# Editing an antibody Fv against a bacterial DNA repair methyltransferase

Target, the inducible methylated-DNA--protein-cysteine methyltransferase, or possibly one domain of it: MNHGFFEQVYQIVAKIPEGQVATYSQIARALEQPHNARVVGWAMRQAPADRNLPCHRVVKKTGELAPAFTEQRALLENEGVPFDTRGRVQLTACNWNQ

Starting antibody Fv: VH: QVQLQESGPGLVKPSETLSLTCTVSGFSVTTSNLHWVRQAPGKGLEWLGVIIFLFSIAYNTPFTSRLTISVDTSKNQFSLKLSSVTAADTAVYYCAREGSEAFAHWGQGTLVTVSS VL: EIVLTQSPDFQSVTPKEKVTITCRASQSVDDYLHWYQQKPDQSPKLLIKHATTLVSGIPSRFSGSGSGTDFTLTINSLEAEDAATYYCQQSHDLPPTFGQGTKLEIK

In silico complex, binder last:
């Protein structure tokens, strides 16, 4: 039972199923903070390693990956997430609509 | 109108705890991202930490072992405690409120001197 | 941590001249780059948010440009009251970081 925004982000991210993705703005909207997708990004970068969160399943609304998360693509491909020729996740095929 | 005001002792002895309070008006501490920033005399600006709406906290890495940021919603205040201070912690301390992801509103700042 | 490097550190300028201050980020900050003015013994004052957006109440002689890693603050036709130290600041990543500052003085 965590009271902070970051913990609320982590609780949602933990629920993203294998083979699906959510966007930063989806998570922000789900927490009634639609203008705070940047703060969702902050929470993801602060994610405790011992939580084993599927941070690779969070992407930009364009399907673009986090540039500094170099292993993100391989992790998503291993889960069957489809990419377009520009290296973006095909959101219509795998976007989580919880 | 939005206002922030820092308060606390201006002099702190080495090894003791620096304690400051930011009193805010024109908005609730619960609805904003609120930051502490400091500036050593003649130096640039150094970010210390933030309390995010719904009370998540992040600290600048060098301060994680010494810094505590907290909020008192009943008084519309947020506070900073910095333990084990040295002369290197002498600075003007500012509280600041985010607007449009920038530091839109600043307090006047308060000088804290660490001296024996 | 994203390092912001300003240039120049110091500039002595004649009134009514155009002044350009640059800020370079060590990695992309998109448009999450903001400019502040600080006069002696005062708190910083936000001038430009999101690289290019002039804050309400700031004189139109101030403008900002750039995105990604290279940003510029411009003062068209410097006034005496613009003598101050200027800082860039990024809010893209934690921790937010500031440039080292650019001090402007009037000749």
């Amino acid at each position: 039972m965590n009271h902070g925004f970051f913990e609320q982000v982590y609780q949602i991210v933990a629920k993203i199923p294998e083979g699906q993705v959510a966007t930063y703005s989806q998570i922000a909207r789900a927490l009634e903070q639609p203008h705070n997708a940047r703060v969702v990004g902050w929470a993801m970068r602060q994610a405790p390693a011992d939580r084993n969160l599927p941070c690779h399943r969070v992407v930009k609304k364009t399907g673009e990956l986090a540039p500094a998360f170099t292993e993100q693509r391989a992790l998503l491909e291993n889960e069957g997430v489809p990419f377009d020729t520009r290296g973006r996740v095909q959101l219509t095929a795998c976007n989580w609509n919880q | 109108q939005v206002q922030l005001q820092e308060s606390g002792p201006g002099l702190v002895k080495p090894s003791e705890t620096l304690s400051l309070t930011c009193t805010v008006s024109g908005f609730s501490v619960t609805t904003s991202n609120l930051h502490w920033v400091r500036q050593a005399p003649g130096k640039g600006l150094e970010w210390l930490g933030v309390i995010i709406f719904l009370f998540s906290i992040a600290y600048n890495t060098p301060f994680t072992s010494r810094l505590t940021i907290s909020v008192d919603t009943s008084k519309n205040q947020f506070s900073l405690k910095l333990s084990s201070v040295t002369a290197a912690d002498t600075a003007v301390y500012y509280c600041a409120r985010e607007g449009s992801e920038a530091f839109a509103h600043w307090g006047q700042g308060t000088l804290v001197t660490v001296s024996s | 941590e994203i390092v912001l490097t300003q240039s120049p550190d110091f500039q002595s300028v004649t009134p009514k001249e155009k002044v350009t201050i640059t800020c370079r980020a060590s990695q992309s900050v998109d448009d999450y780059l903001h400019w502040y003015q600080q006069k002696p013994d005062q708190s910083p004052k936000l001038l430009i948010k999101h690289a290019t957006t002039l804050v309400s109440g700031i004189p139109s002689r101030f403008s900002g440009s750039g995105s990604g890693t290279d940003f510029t603050l411009t003062i068209n036709s410097l006034e005496a009251e613009d003598a101050a130290t200027y800082y860039c600041q990024q809010s893209h990543d934690l921790p937010p970081t500031f440039g080292q500052g650019t001090k402007l003085e009037i000749k």

The target site includes aromatic and aliphatic helix residues (Phe5, Phe6, Leu31, Val39, Trp42), along with polar and basic ones (Gln8, Arg38, Arg45, Gln46). Target loops contribute His3, Gly4, Gln33, His35, Asn36 and Lys60.

Binder residues are marked heavy or light, and numbering runs sequentially along each chain. All structures and binding effects here are predicted by computer, not measured at the bench. Each variant is built on and compared with the reference, the best design so far. The first reference is the starting Fv, which has no reliably modelled position on the target.

## Heavy F53V

What happens when valine replaces this CDR-H2 phenylalanine?

Result: Heavy F53V is predicted to be beneficial and becomes the reference. The Fv now takes a defined position, with heavy Val53 against target Gln33. A smaller side chain may fit better here, although the uncertain starting structure offers no contacts for comparison.

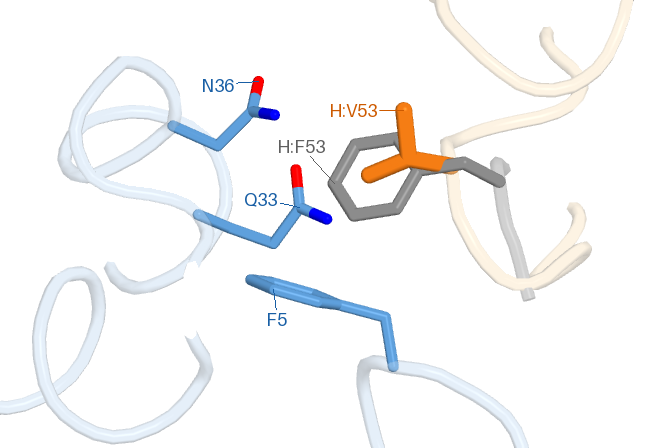
Heavy F53V, with the old side chain in gray, the new one in orange, and target Phe5, Gln33 and Asn36 in blue. Each close-up shows one of several predicted models, with close polar atoms joined by dashes; the text counts only contacts that most of the models share.

## Light L94W

How does tryptophan compare with leucine in CDR-L3?

Result: Light L94W underperforms by a wide margin in silico. Light Leu94 rests against target Trp42 and Gln46, whereas the variant cannot be placed with confidence. The indole ring is probably too bulky for this spot, and leucine stays.

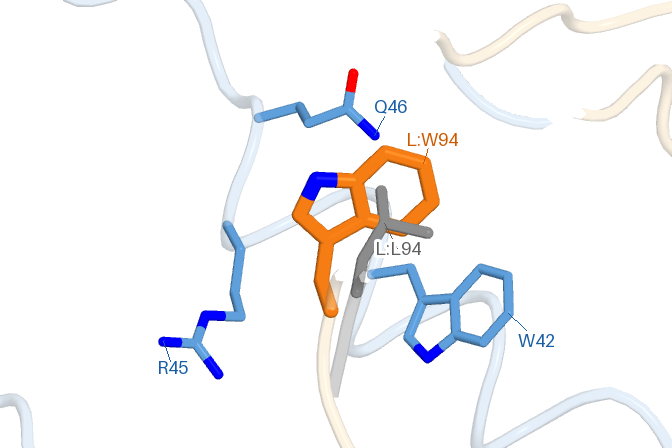
Light L94W beside target Trp42, Arg45 and Gln46.

## Heavy E101I

What follows from trading a CDR-H3 acid for isoleucine?

Result: Heavy E101I is predicted to be neutral and is not kept. Heavy Glu101 both lies against target Arg38 and forms a salt bridge with it. Isoleucine preserves only the packing, which suggests that this particular charge pair adds little net benefit.

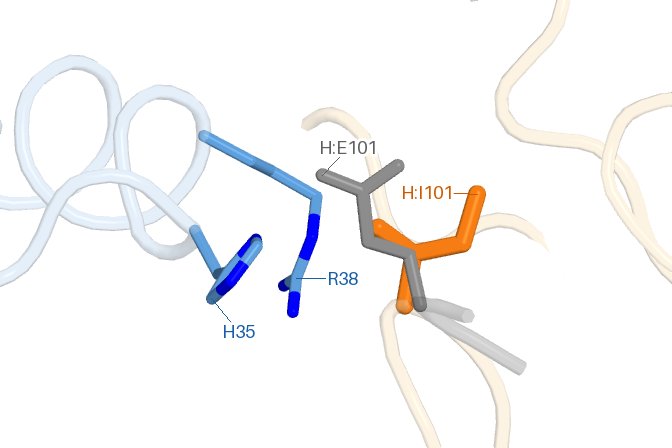
Heavy E101I with target His35 and Arg38.

## Heavy F55G

What if this CDR-H2 side chain is removed altogether?

Result: Heavy F55G far outperforms the reference in silico and is carried forward. Heavy Phe55 has no consistent partner on the target. Glycine only grazes target Gly4 and Phe5, but heavy Val53 now also reaches target Phe5. Less bulk, or glycine's backbone freedom, may let the loop settle closer.

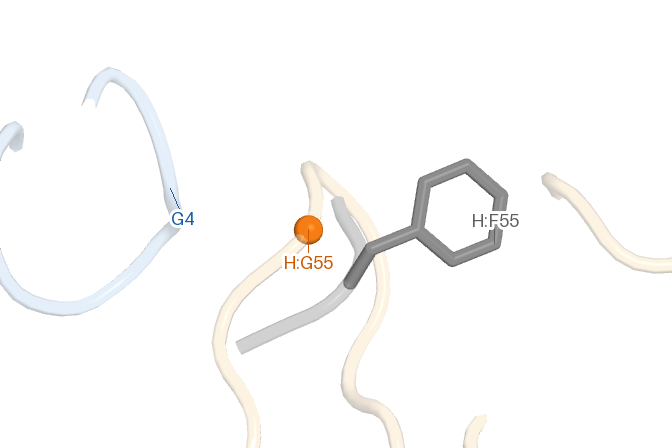
Heavy F55G near target Gly4.

## Heavy V53N and light L94V

How do an amide in CDR-H2 and a shorter side chain in CDR-L3 fare together?

Result: Heavy V53N with light L94V is predicted to be strongly deleterious, and neither is kept. In the reference, heavy Val53 touches target Phe5 and Gln33, and light Leu94 touches target Trp42. The variant has no dependable pose. Both edits could weaken nonpolar packing, but their effects cannot be separated.

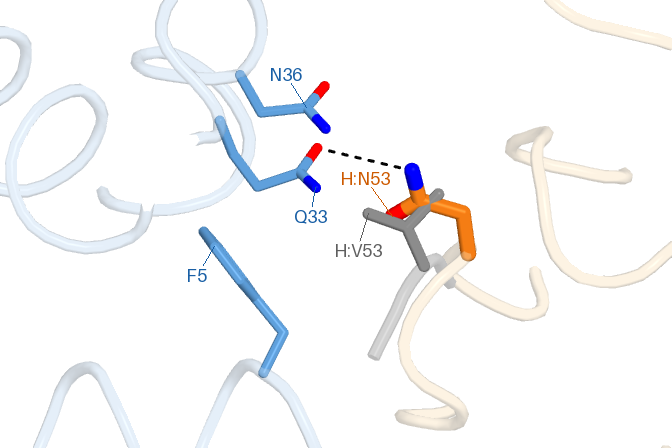
Heavy V53N among target Phe5, Gln33 and Asn36.

## Heavy S56A

What is the effect of removing this CDR-H2 hydroxyl?

Result: In silico, heavy S56A greatly underperforms, so serine stays. Heavy Ser56 sits against target Phe5 and Phe6 and hydrogen-bonds to their backbone. Alanine's side chain cannot make such bonds, a likely reason that the Fv's placement becomes uncertain.

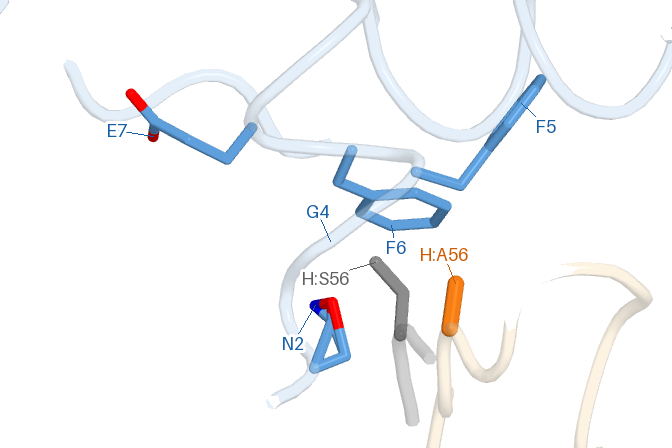
Heavy S56A with target Gly4, Phe5, Phe6 and nearby residues.

## Heavy S56I

How does a larger, nonpolar side chain do at the same position?

Result: Heavy S56I is predicted to be highly deleterious and is discarded. The model again finds no convincing arrangement. Isoleucine offers more surface to target Phe5 and Phe6, but it cannot replace serine's hydrogen bonds, and its branching may crowd their backbone.

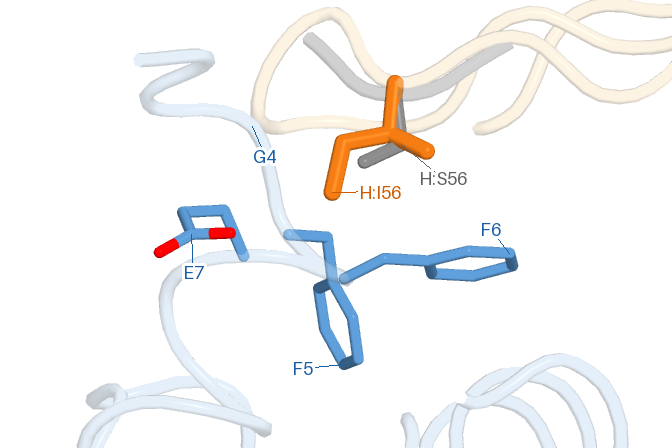
Heavy S56I laid onto the reference pose, beside target Gly4, Phe5, Phe6 and Glu7.

## Heavy N33T

What does exchanging one polar residue for another do in CDR-H1?

Result: Heavy N33T underperforms severely in silico, leaving the reference unchanged. Heavy Asn33 hydrogen-bonds to target Asn36, and with threonine the complex is no longer modelled reliably. Threonine's hydroxyl may lack the reach or geometry of the amide.

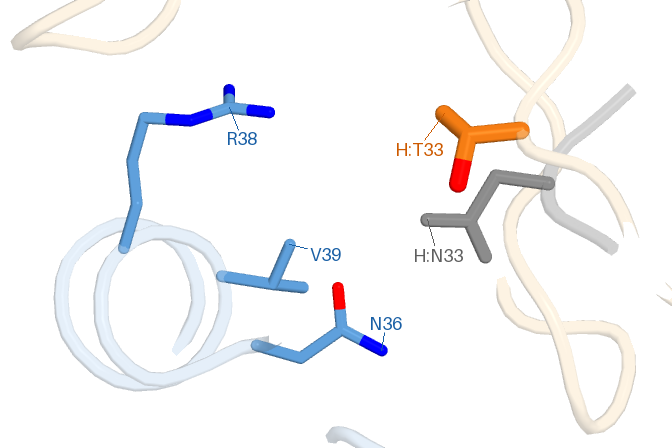
Heavy N33T near target Asn36, Arg38 and Val39.

## Light L94F

What about phenylalanine in place of the CDR-L3 leucine?

Result: Light L94F is predicted to be strongly deleterious and is dropped. The ring keeps leucine's contact with target Trp42 and adds Gln46, while heavy Ser56 gains target Gly4 and heavy Ala58 gains target Phe6. However, heavy Ile52 leaves target Trp42, heavy Val53 leaves target Phe5, and light His92 loses its backbone hydrogen bond to target Arg45. The ring seems to shift the whole interface unfavorably.

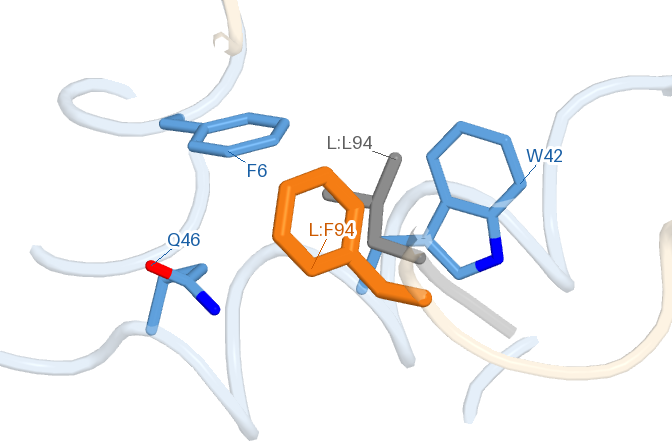
Light L94F with target Phe6, Trp42 and Gln46.

## Light Y32W and light L94I

How does a larger CDR-L1 ring combine with a leucine isomer in CDR-L3?

Result: Light Y32W with light L94I underperforms in silico, so both are set aside. Light Trp32 meets target Arg38 as tyrosine does, and light Ile94 keeps target Trp42 while adding Gln46. Elsewhere, heavy Ile52 separates from target Trp42, heavy Glu101 loses its salt bridge, and light His92 no longer hydrogen-bonds to target Arg45. Either edit could be responsible.

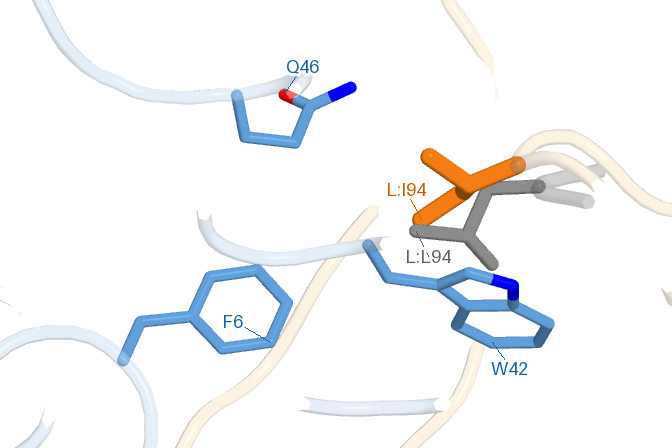
Light L94I beside target Phe6, Trp42 and Gln46.

## Heavy L54F and heavy E101D

What comes of pairing an aromatic ring in CDR-H2 with a shorter acid in CDR-H3?

Result: Heavy L54F with heavy E101D is predicted to be beneficial, and this variant becomes the reference. Heavy Leu54 touches target Phe5 and Gln33, and phenylalanine extends that coverage to Gly4 and Gln8. Heavy Asp101 retains glutamate's packing and salt bridge with target Arg38. The broader ring contact is a plausible explanation, but neither edit is tested alone.

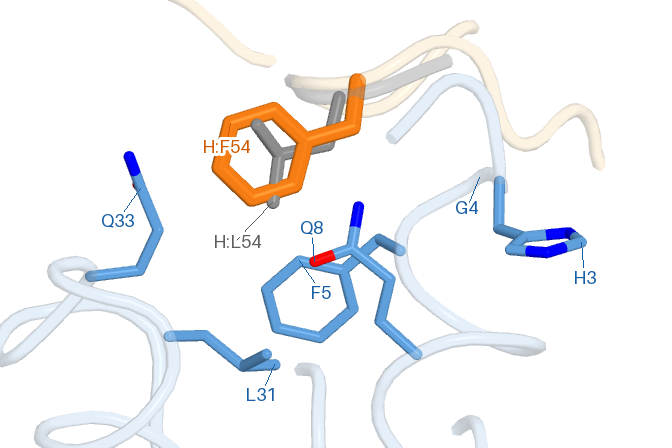
Heavy L54F with target Gly4, Phe5, Gln8, Gln33 and their neighbors.

## Heavy V50F

What happens when a CDR-H2 valine near target Trp42 becomes phenylalanine?

Result: Heavy V50F substantially underperforms in silico and is not adopted. Valine just brushes target Trp42, whereas the ring presses on both Val39 and Trp42, and light Leu94 gains a backbone hydrogen bond to target Gln46. In exchange, heavy Ile52 loses target Phe6 and Trp42, and heavy Val53 loses target Phe5. The added bulk appears to displace more useful packing.

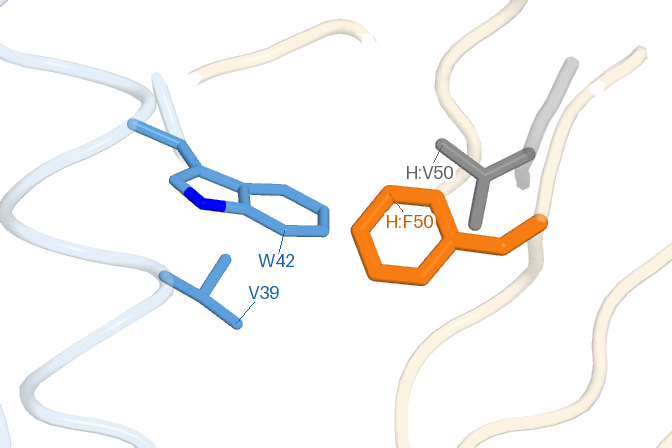
Heavy V50F next to target Val39 and Trp42.

## Heavy S56Q

How does glutamine compare with the CDR-H2 serine?

Result: The prediction for heavy S56Q is neutral, and serine remains. Glutamine still lies against target Phe5 and Phe6, keeping the hydrogen bond to the backbone of Phe6 but not Phe5. Set beside alanine and isoleucine, this suggests that hydrogen bonding matters more here than small size.

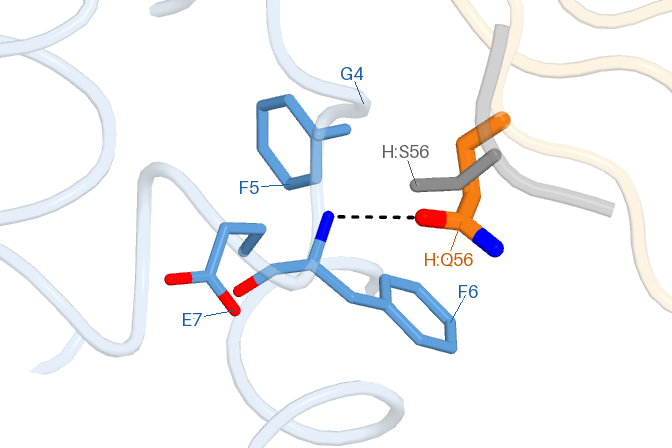
Heavy S56Q alongside target Gly4, Phe5, Phe6 and Glu7.

## Heavy F54L and heavy S56E

What if CDR-H2 regains its leucine and also takes an acid?

Result: Together, heavy F54L and heavy S56E are predicted to be deleterious, so the reference holds. Heavy Glu56 preserves serine's packing and hydrogen bonds. Heavy Leu54 keeps target Phe5 but gives up Gly4, Gln8 and Gln33, and light Leu94 loses target Gln46. Losing the ring may explain the decline, though a cost from the new charge cannot be excluded.

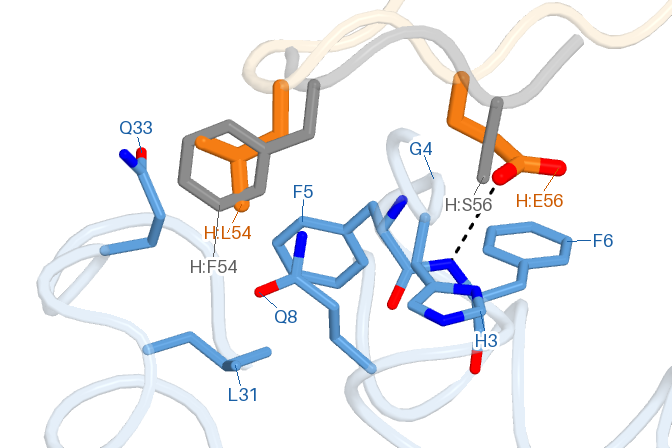
Heavy F54L and heavy S56E with target residues including Gly4, Phe5, Phe6, Gln8 and Gln33.

## Light S91F

What does phenylalanine do in place of this CDR-L3 serine?

Result: Light S91F underperforms sharply in silico and is left out. Light Ser91 nestles against target Arg38 and makes backbone hydrogen bonds to Arg38 and Trp42. Phenylalanine leans on target Trp42 but loses the bond to it, along with the packing on Arg38. Light Pro96 also parts from target Trp42, and light Leu94 from target Gln46, suggesting too little room for a ring.

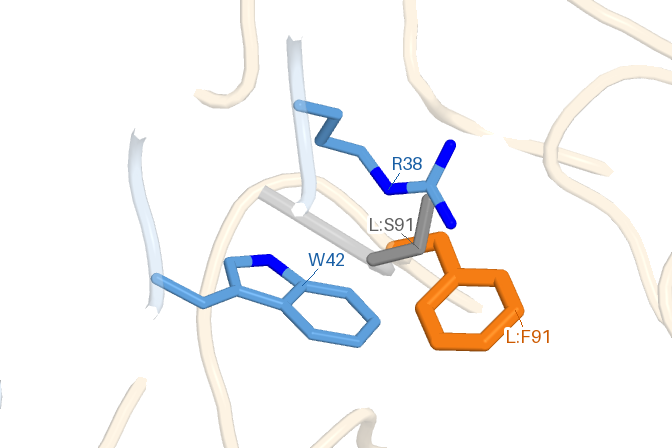
Light S91F with target Arg38 and Trp42.

## Heavy V53H

How does histidine fare in place of this CDR-H2 valine?

Result: A large deleterious effect is predicted for heavy V53H, so valine stays. Histidine keeps valine's contact with target Gln33 and adds a hydrogen bond to it, but no longer touches Phe5. Heavy Ile52 also loses target Phe6, and heavy Phe54 loses target Gly4 and Phe5. The new bond apparently cannot offset the loop's lost packing.

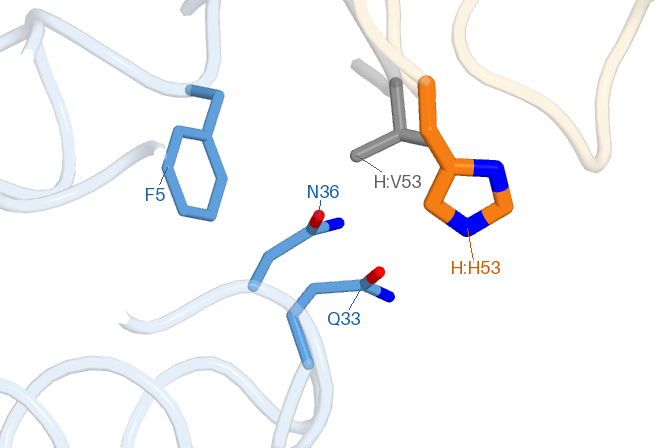
Heavy V53H near target Phe5, Gln33 and Asn36.

## Heavy F53V, L54F, F55G and E101D together

The best design overall carries these heavy-chain edits and an unchanged light chain. It far outperforms the starting Fv in silico, and its interface is modelled with confidence.

Final sequence: VH: QVQLQESGPGLVKPSETLSLTCTVSGFSVTTSNLHWVRQAPGKGLEWLGVIIVFGSIAYNTPFTSRLTISVDTSKNQFSLKLSSVTAADTAVYYCAREGSDAFAHWGQGTLVTVSS VL: EIVLTQSPDFQSVTPKEKVTITCRASQSVDDYLHWYQQKPDQSPKLLIKHATTLVSGIPSRFSGSGSGTDFTLTINSLEAEDAATYYCQQSHDLPPTFGQGTKLEIK

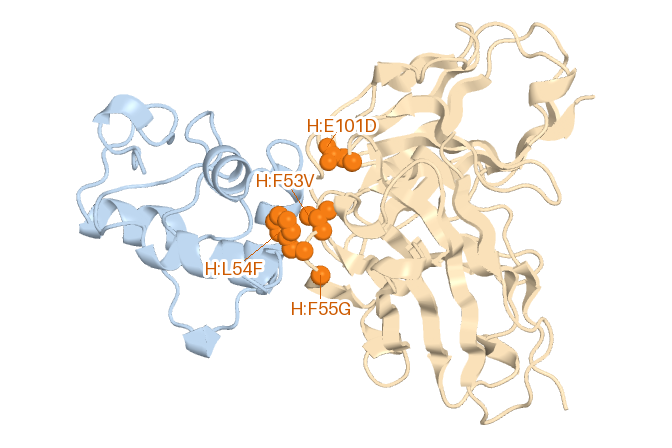
The whole final complex, with the target in pale blue, the binder in pale orange, and side chains that differ from the start as orange spheres.

## What does this target want from a binder?

The predictions favor a closely fitted CDR-H2 over the target's nonpolar surface. Heavy Ile52 spans target Phe5, Phe6, Val39 and Trp42. Beside it, the preferred residues are a compact, nonpolar valine at heavy 53, probably an aromatic ring at heavy 54, and glycine at heavy 55. Heavy 56 does best with a side chain that can hydrogen-bond to the target backbone, such as serine or glutamine. In CDR-H1, the amide of heavy Asn33 suits target Asn36.

Around target Trp42, the models favor modest side chains: light Ser91, Leu94 and Pro96, supported by backbone hydrogen bonds from light Ser91 and His92.

Acids meet the basic residues. Heavy Glu98 and Asp101 pair with target Arg38, which light Tyr32 also flanks, while light Asp93 pairs with target Arg45 and light Asp30 with target Lys60. Of these acidic positions only heavy 101 is varied, and its charge appears dispensable.

The predictions argue against rings at heavy 50 and 53 or light 91 and 94, nonpolar residues at heavy 56, and threonine at heavy 33. Added contact is favored only where the surrounding packing on target Phe5, Phe6 and Trp42 stays intact.